Interviewer: A tryptophan near the N terminus stands out at our site on the HPt domain of the Escherichia coli sensor protein TorS.

The target sequence is GTEKIHEWLVLFTQHALPLLDEIDIARASQDSEKIKRAAHQLKSSCSSLGMHIASQLCAQLEQQPLSAPLPHEEITRSVAALEAWLHKKDLNAI

The starting minibinder, 87 residues long, is NALSKEEIESVINGHTIGIAFLKRLLRKLESGGKLTEAQEKKAAKTKAEMNDAYDRVLDHEVPPDITNQIGAMQQELTFVFFDILAN

Here is the predicted structure of the unmutated complex.
Amino acid sequence: GTEKIHEWLVLFTQHALPLLDEIDIARASQDSEKIKRAAHQLKSSCSSLGMHIASQLCAQLEQQPLSAPLPHEEITRSVAALEAWLHKKDLNAI
Amino acid sequence: NALSKEEIESVINGHTIGIAFLKRLLRKLESGGKLTEAQEKKAAKTKAEMNDAYDRVLDHEVPPDITNQIGAMQQELTFVFFDILAN
């Protein structure tokens, strides 16, 4: 069943939200090393769930922490897309 | 900090083989079969290895067209793996 995937998405969200907040704070204070570390963790988590566009944004942010586009909106969009996929799978479980 | 052509080709080939393998397992499940313990472990290992390979691509200088291609393959591999789990 989809239970493990639901669990992984919940854990991803719990892990990702603090990292995104950390990036906001670190960007405002121009702390490039904190941004790199947070982006690095997000990159791996996103790629594990097939969020390839979000992973690419995290990789760019890791390489150019003070100037690259932020991944926040794309991560939100990707989580919603995976939630929709799971919902469809649950409805079609016959 | 660029990946060589050989390294890029190896990642593409690995994802191609991994996707084909996972799809074969999914077809077995869809036809009413069951996976052996060895097949389940190999599916998980395939996913983990392709995660690592994709992370290496993202950590290096790779032409954007190729990064997008491998990214789409990573997404496809991931959702085939999720379909296996959902069965």
């Amino acid at each position: 069943g989809t239970e493990k995937i639901h669990e992984w998405l919940v854990l991803f969200t719990q892990h990702a939200l603090p990292l995104l907040d950390e990036i906001d704070i670190a960007r405002a204070s121009q702390d490039s090393e904190k941004i790199k570390r947070a982006a690095h963790q997000l990159k791996s988590s996103c790629s594990s769930l097939g969020m390839h566009i979000a992973s690419q944004l995290c990789a760019q942010l890791e390489q150019q922490p003070l100037s690259a586009p932020l991944p926040h909106e794309e991560i939100t969009r990707s989580v919603a897309a995976l939630e929709a996929w799971l919902h469809k799978k649950d409805l079609n479980a016959i | 900090n660029a990946l060589s052509k050989e390294e890029i080709e190896s990642v593409i080939n690995g994802h191609t083989i991994g996707i084909a393998f996972l799809k074969r397992l999914l077809r077995k499940l869809e036809s009413g079969g069951k996976l052996t313990e060895a097949q389940e472990k190999k599916a998980a290992k395939t996913k983990a290895e392709m995660n690592d390979a994709y992370d290496r691509v993202l950590d290096h200088e790779v032409p954007p067209d190729i990064t997008n291609q491998i990214g789409a393959m990573q997404q496809e591999l991931t959702f085939v793996f999720f379909d296996i789990l959902a069965n």

What are the comparisons based on?

Designer: Every structure and binding outcome here is a computer prediction, not a measurement.

Interviewer: Does the binder hold more tightly with Y to F at position 54?

Designer: No, predicted binding is far weaker. In the binder's second helix, Y54 rests against target S47 and H52 and hydrogen bonds to Q56 and the H52 backbone. The hydroxyl may matter in this setting, but the mutant has no reliable pose to confirm that.

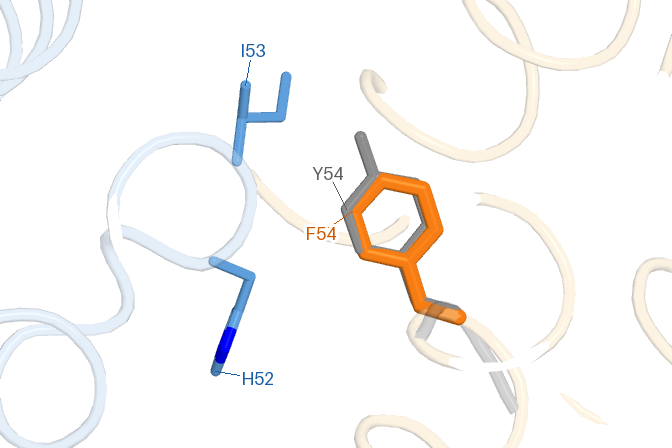
Y to F at position 54, with the old binder overlaid on the new pose, the old side chain gray, the new orange, and target H52 and I53 blue. Only one of the repeated predictions is pictured each time, with dashes for its possible hydrogen bonds; the text goes by what most predictions agree on, which may be fewer bonds.

Interviewer: True or false: T to Q at position 67 leaves binding about equal.

Designer: False; the mutant is predicted to bind worse. T67, in the binder's third helix, sits against target Q56, which glutamine hardly reaches. Binder Y54 also loses its bond to Q56, so the longer side chain may fit this spot poorly.

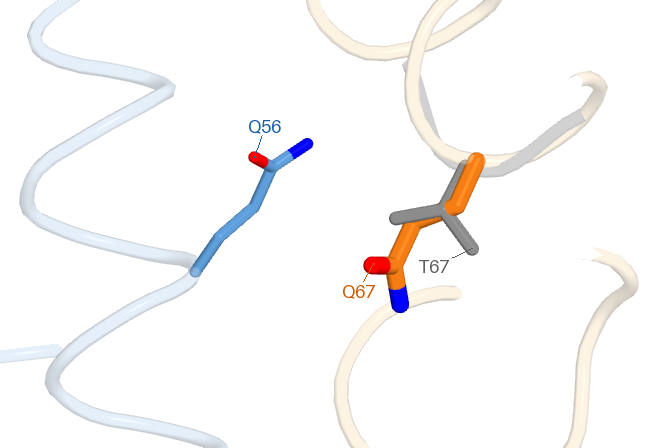
T to Q at position 67, beside target Q56.

Interviewer: How does F to I at position 82 rank against the parent sequence?

Designer: Far below it in the predictions, with no dependable pose. Binder F82 nestles among target I5, W8, L49, L82 and W85. A smaller, branched isoleucine probably cannot fill that hydrophobic pocket as the ring does.

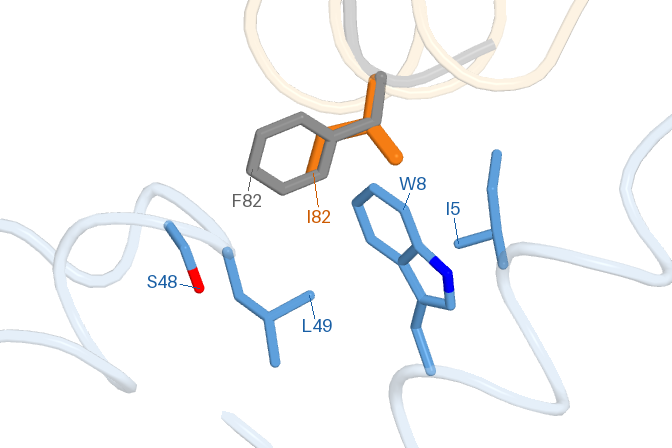
F to I at position 82, with the old binder overlaid on the new pose, near target I5, W8, S48 and L49.

Interviewer: What happens with N to D at position 51, D to N at 55 and D to E at 83?

Designer: Predicted binding improves, and this becomes the parent sequence. Binder E83 keeps the salt bridge to target K89 and, being longer, also reaches W85. Binder D51 rests on target S48 instead of hydrogen bonding to it, while N55 bonds to target S47 but no longer S44. No single substitution can take the credit.

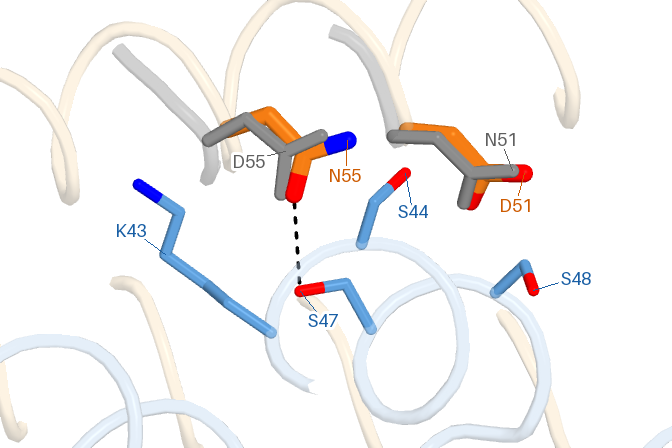
D to N at position 55 and N to D at 51, with target K43, S44, S47 and S48.

Interviewer: Is A to R at position 72 bad news for binding?

Designer: No, the prediction improves, and R72 joins the parent sequence. Both side chains only graze target H52, and binder Q75 loses its hydrogen bond to that histidine, so the contacts don't explain the gain.

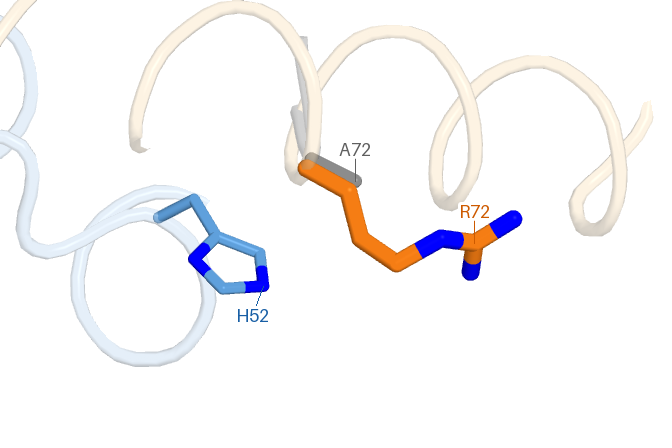
A to R at position 72, near target H52.

Interviewer: How would binding shift with G to K at position 33, Q to S at 75 and F to W at 79?

Designer: It is predicted to weaken sharply. Binder position 33, in a loop, makes no lasting contact. S75 stops leaning on target H52, while W79 adds contacts with target A81 and the L49 backbone. The binder shifts, perhaps to accommodate the larger ring, and its K47 and Y54 lose hydrogen bonds.

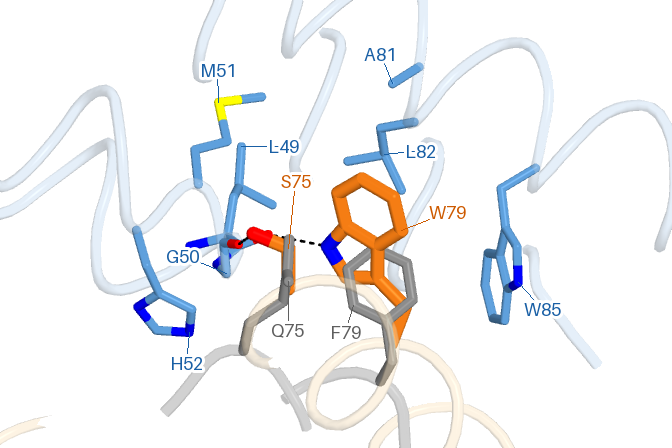
F to W at position 79 and Q to S at 75, with target L49, G50, H52, A81, L82 and W85.

Interviewer: Does D to L at position 51, with T to D at 67, tighten binding?

Designer: No, computed binding is essentially unchanged, so the parent sequence stays. Binder L51 covers target S47 as well as S48, but D67 scarcely meets target Q56, and binder Y54 and Q74 lose hydrogen bonds. Gains and losses may cancel.

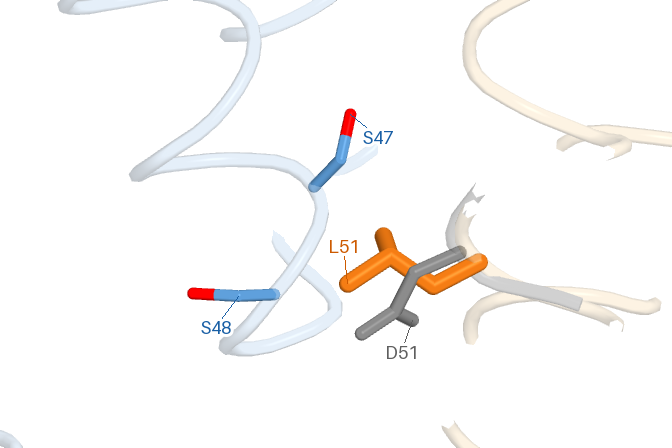
D to L at position 51, beside target S47 and S48.

Interviewer: True or false: a mutant with N to S at position 55, L to D at 58 and F to I at 82 matches the parent sequence.

Designer: False; it is predicted to bind far worse and cannot be placed reliably. I82 is already damaging alone in the starting design. Aspartate also puts a charge where binder L58 lies against target K43, S55, Q56 and A59, and serine may fall short of target S47, but their effects can't be separated.

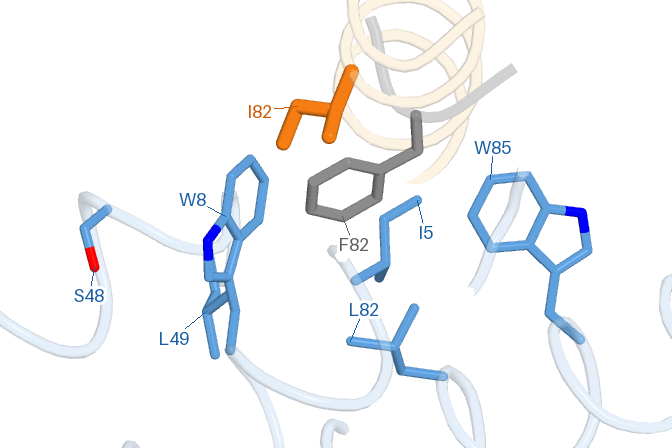
F to I at position 82, with target I5, W8, S48, L49, L82 and W85.

Interviewer: Where does Y to N at position 54, with N to L at 68, rank?

Designer: Below the parent sequence in predicted binding. Binder N54 hydrogen bonds to target S47 but gives up tyrosine's links to H52 and Q56, and binder L58 comes away from target S55 and Q56. Position 68 is peripheral either way, so I suspect the missing ring.

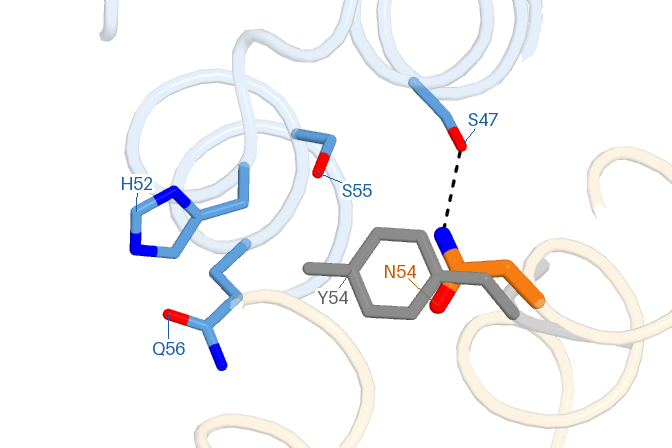
Y to N at position 54, with target S47, H52, S55 and Q56.

Interviewer: What happens if we go with E to D at position 83?

Designer: Very little, according to the prediction, and E83 stays. The shorter acid loses contact with target W85 but keeps the salt bridge to K89, suggesting that either length serves.

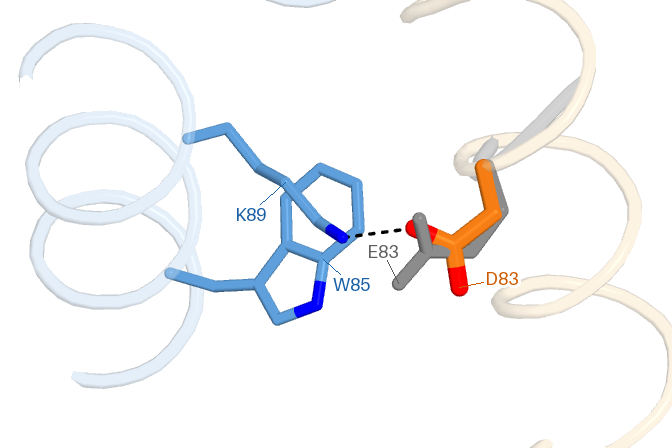
E to D at position 83, with target W85 and K89.

Interviewer: Is it bad news to combine L to E at position 58, N to Y at 68 and F to Y at 82?

Designer: Yes, predicted binding falls steeply, and no trustworthy pose emerges. Binder Y82 would bring a hydroxyl into the hydrophobic pocket, and E58 replaces a well-packed leucine with a charge. Either could be costly, and an effect of Y68 can't be excluded.

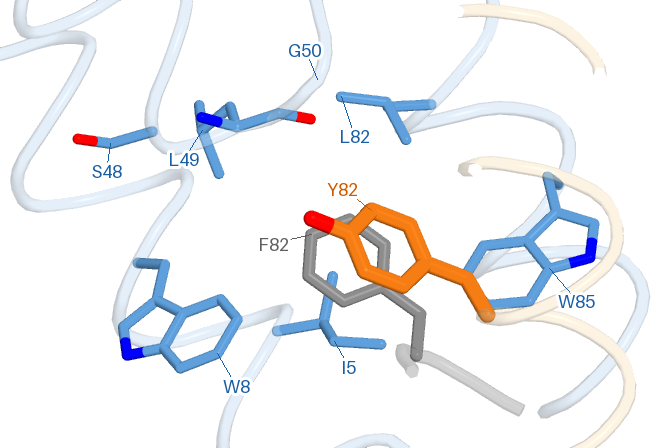
F to Y at position 82, with target I5, W8, L49, L82 and W85.

Interviewer: How would binding respond to D to A at position 51, T to I at 78 and A to Q at 86?

Designer: It is expected to hold level, and none is kept. Binder I78 extends from target L49 and G50 to S48, and Q86 engages target G1 and T2. In exchange, A51 only brushes the target serines and binder L85 loses its backbone bond to G1.

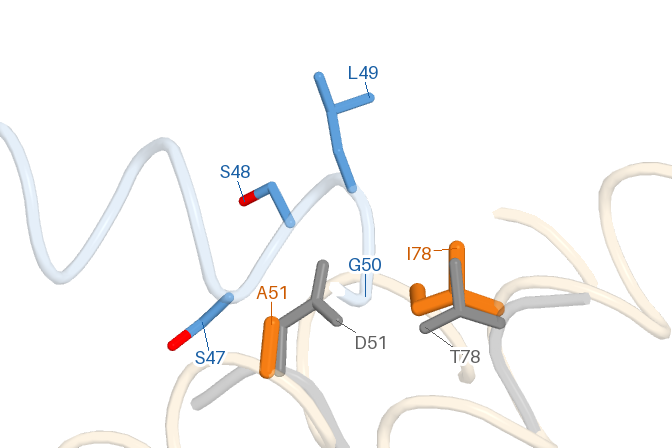
T to I at position 78 and D to A at 51, with target S47, S48, L49 and G50.

Interviewer: Does A to G at position 20 make binding tighter?

Designer: No, modelled binding is much the same, and alanine stays. This position, in the binder's first helix, has no persistent contact with the target in either form.

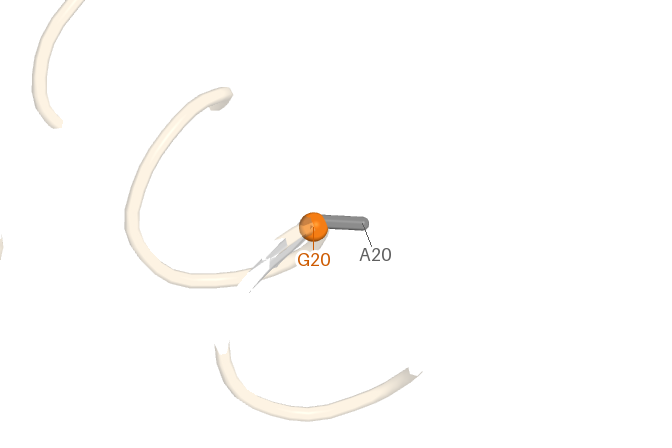
A to G at position 20, with no target residue near enough to draw.

Interviewer: True or false: D to T at position 51, with F to M at 79, makes no real difference.

Designer: False; this mutant is predicted to bind better and becomes the parent sequence. Binder T51 lies against target S47 as well as S48. M79 keeps contact with target W85 but not L82, and binder Q75 regains its hydrogen bond to target H52. Threonine may fit the serines better, or flexible methionine may ease the packing, but neither is tried alone.

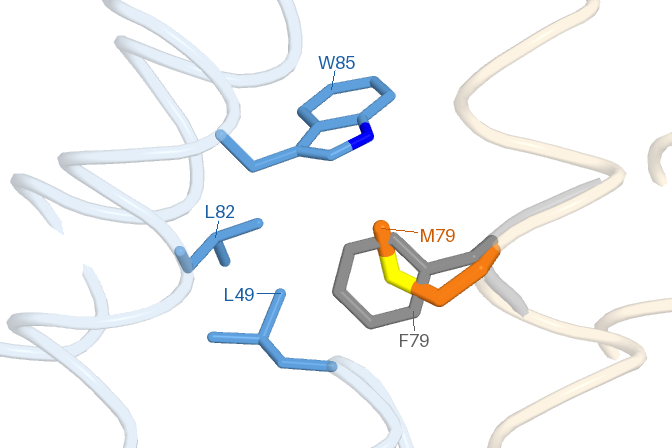
F to M at position 79, with target L49, L82 and W85.

Interviewer: How should we rank Q to H at position 74, Q to S at 75 and M to Y at 79 together?

Designer: Level with the parent sequence in the predictions, so they aren't kept. Binder H74 preserves the bond to the target S47 backbone, S75 bonds to the target G50 backbone and still touches H52, and Y79 contacts target L82 and W85. Each seems an adequate stand-in.

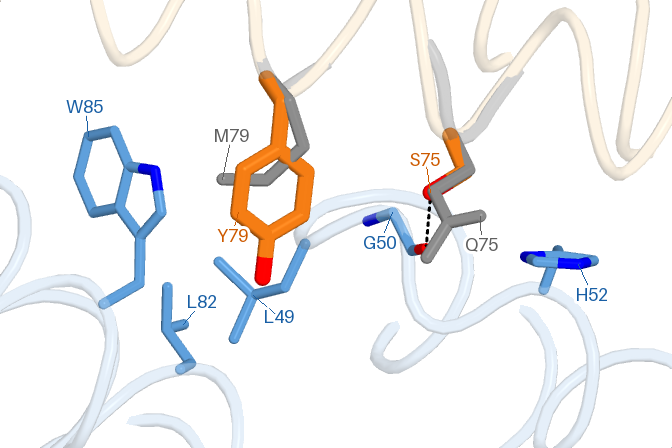
Q to S at position 75 and M to Y at 79, with target L49, G50, H52, L82 and W85.

Interviewer: What happens with Y to F at position 54 and M to Q at 79?

Designer: Predicted binding is roughly unchanged, and the parent sequence stands. Binder F54 lies against target S47, H52 and S55, and Q79 still meets target W85. Phenylalanine is very costly in the starting design, so the need for the hydroxyl apparently depends on the surrounding sequence. In the present parent, Y54 already lacks its bond to target Q56.

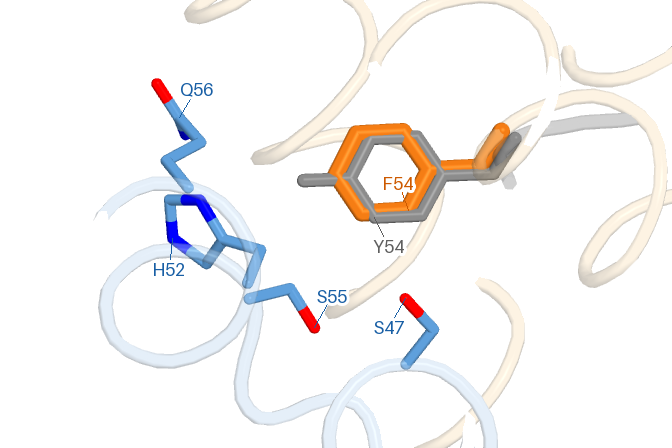
Y to F at position 54, with target S47, H52, S55 and Q56.

Interviewer: Is N to D at position 55 bad news?

Designer: Neither good nor bad in the prediction, so N55 remains. Amide and acid both hydrogen bond to target S47, which suggests that charge matters little here.

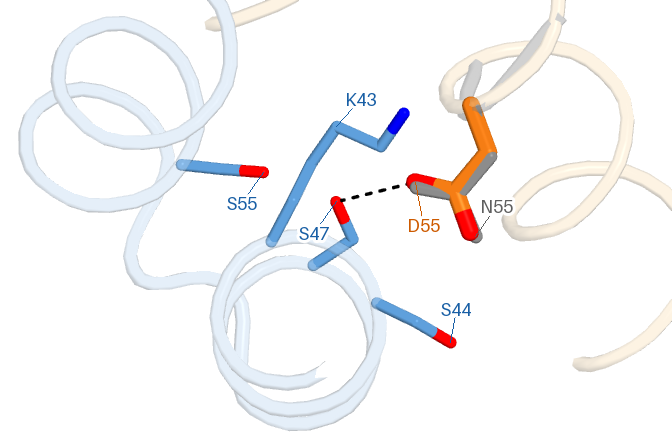
N to D at position 55, with target K43, S44, S47 and S55.

Interviewer: How would binding shift with Q to S at position 75, E to D at 83 and N to Q at 87?

Designer: It is not expected to shift, and these are left out. Binder S75 hydrogen bonds to target H52 and the G50 backbone, D83 keeps the salt bridge to target K89, and position 87 only skims target G1 either way.

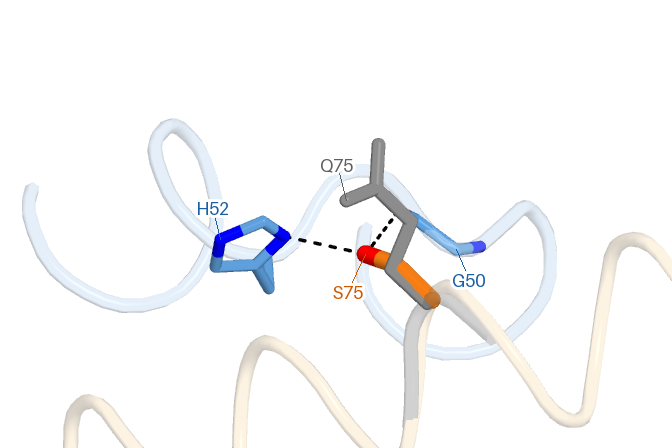
Q to S at position 75, with target G50 and H52.

Interviewer: Which design ranks highest overall?

Designer: The one carrying T51, N55, R72, M79 and E83. It is predicted to bind far better than the start, with a confidently modelled interface.

Its sequence is NALSKEEIESVINGHTIGIAFLKRLLRKLESGGKLTEAQEKKAAKTKAEMTDAYNRVLDHEVPPDITNQIGRMQQELTMVFFEILAN

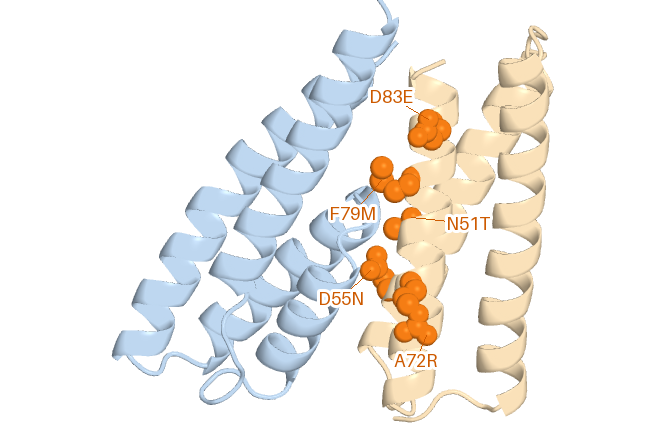
The final complex, with the target pale blue, the binder pale orange and side chains that differ from the start as orange spheres.

Interviewer: What does this target want from a binder?

Designer: The predictions favor phenylalanine at binder position 82, in the pocket lined by target W8 and W85, with binder F81 and L85 also covering W8. On the second helix, they favor an aromatic ring at 54, most safely tyrosine, and leucine at 58, though that leucine is only ever replaced alongside F82. Threonine at 67 suits target Q56.

Around that core, they accept either acid at 83 facing target K89, asparagine or aspartate at 55 facing target S47, and glutamine or serine at 75. They favor binder T51 and M79 as a pair, and R72 for reasons the contacts don't reveal. They argue against isoleucine at 82 and glutamine at 67 and, less certainly because these come in combinations, against tyrosine at 82, an acid at 58, asparagine at 54 and tryptophan at 79.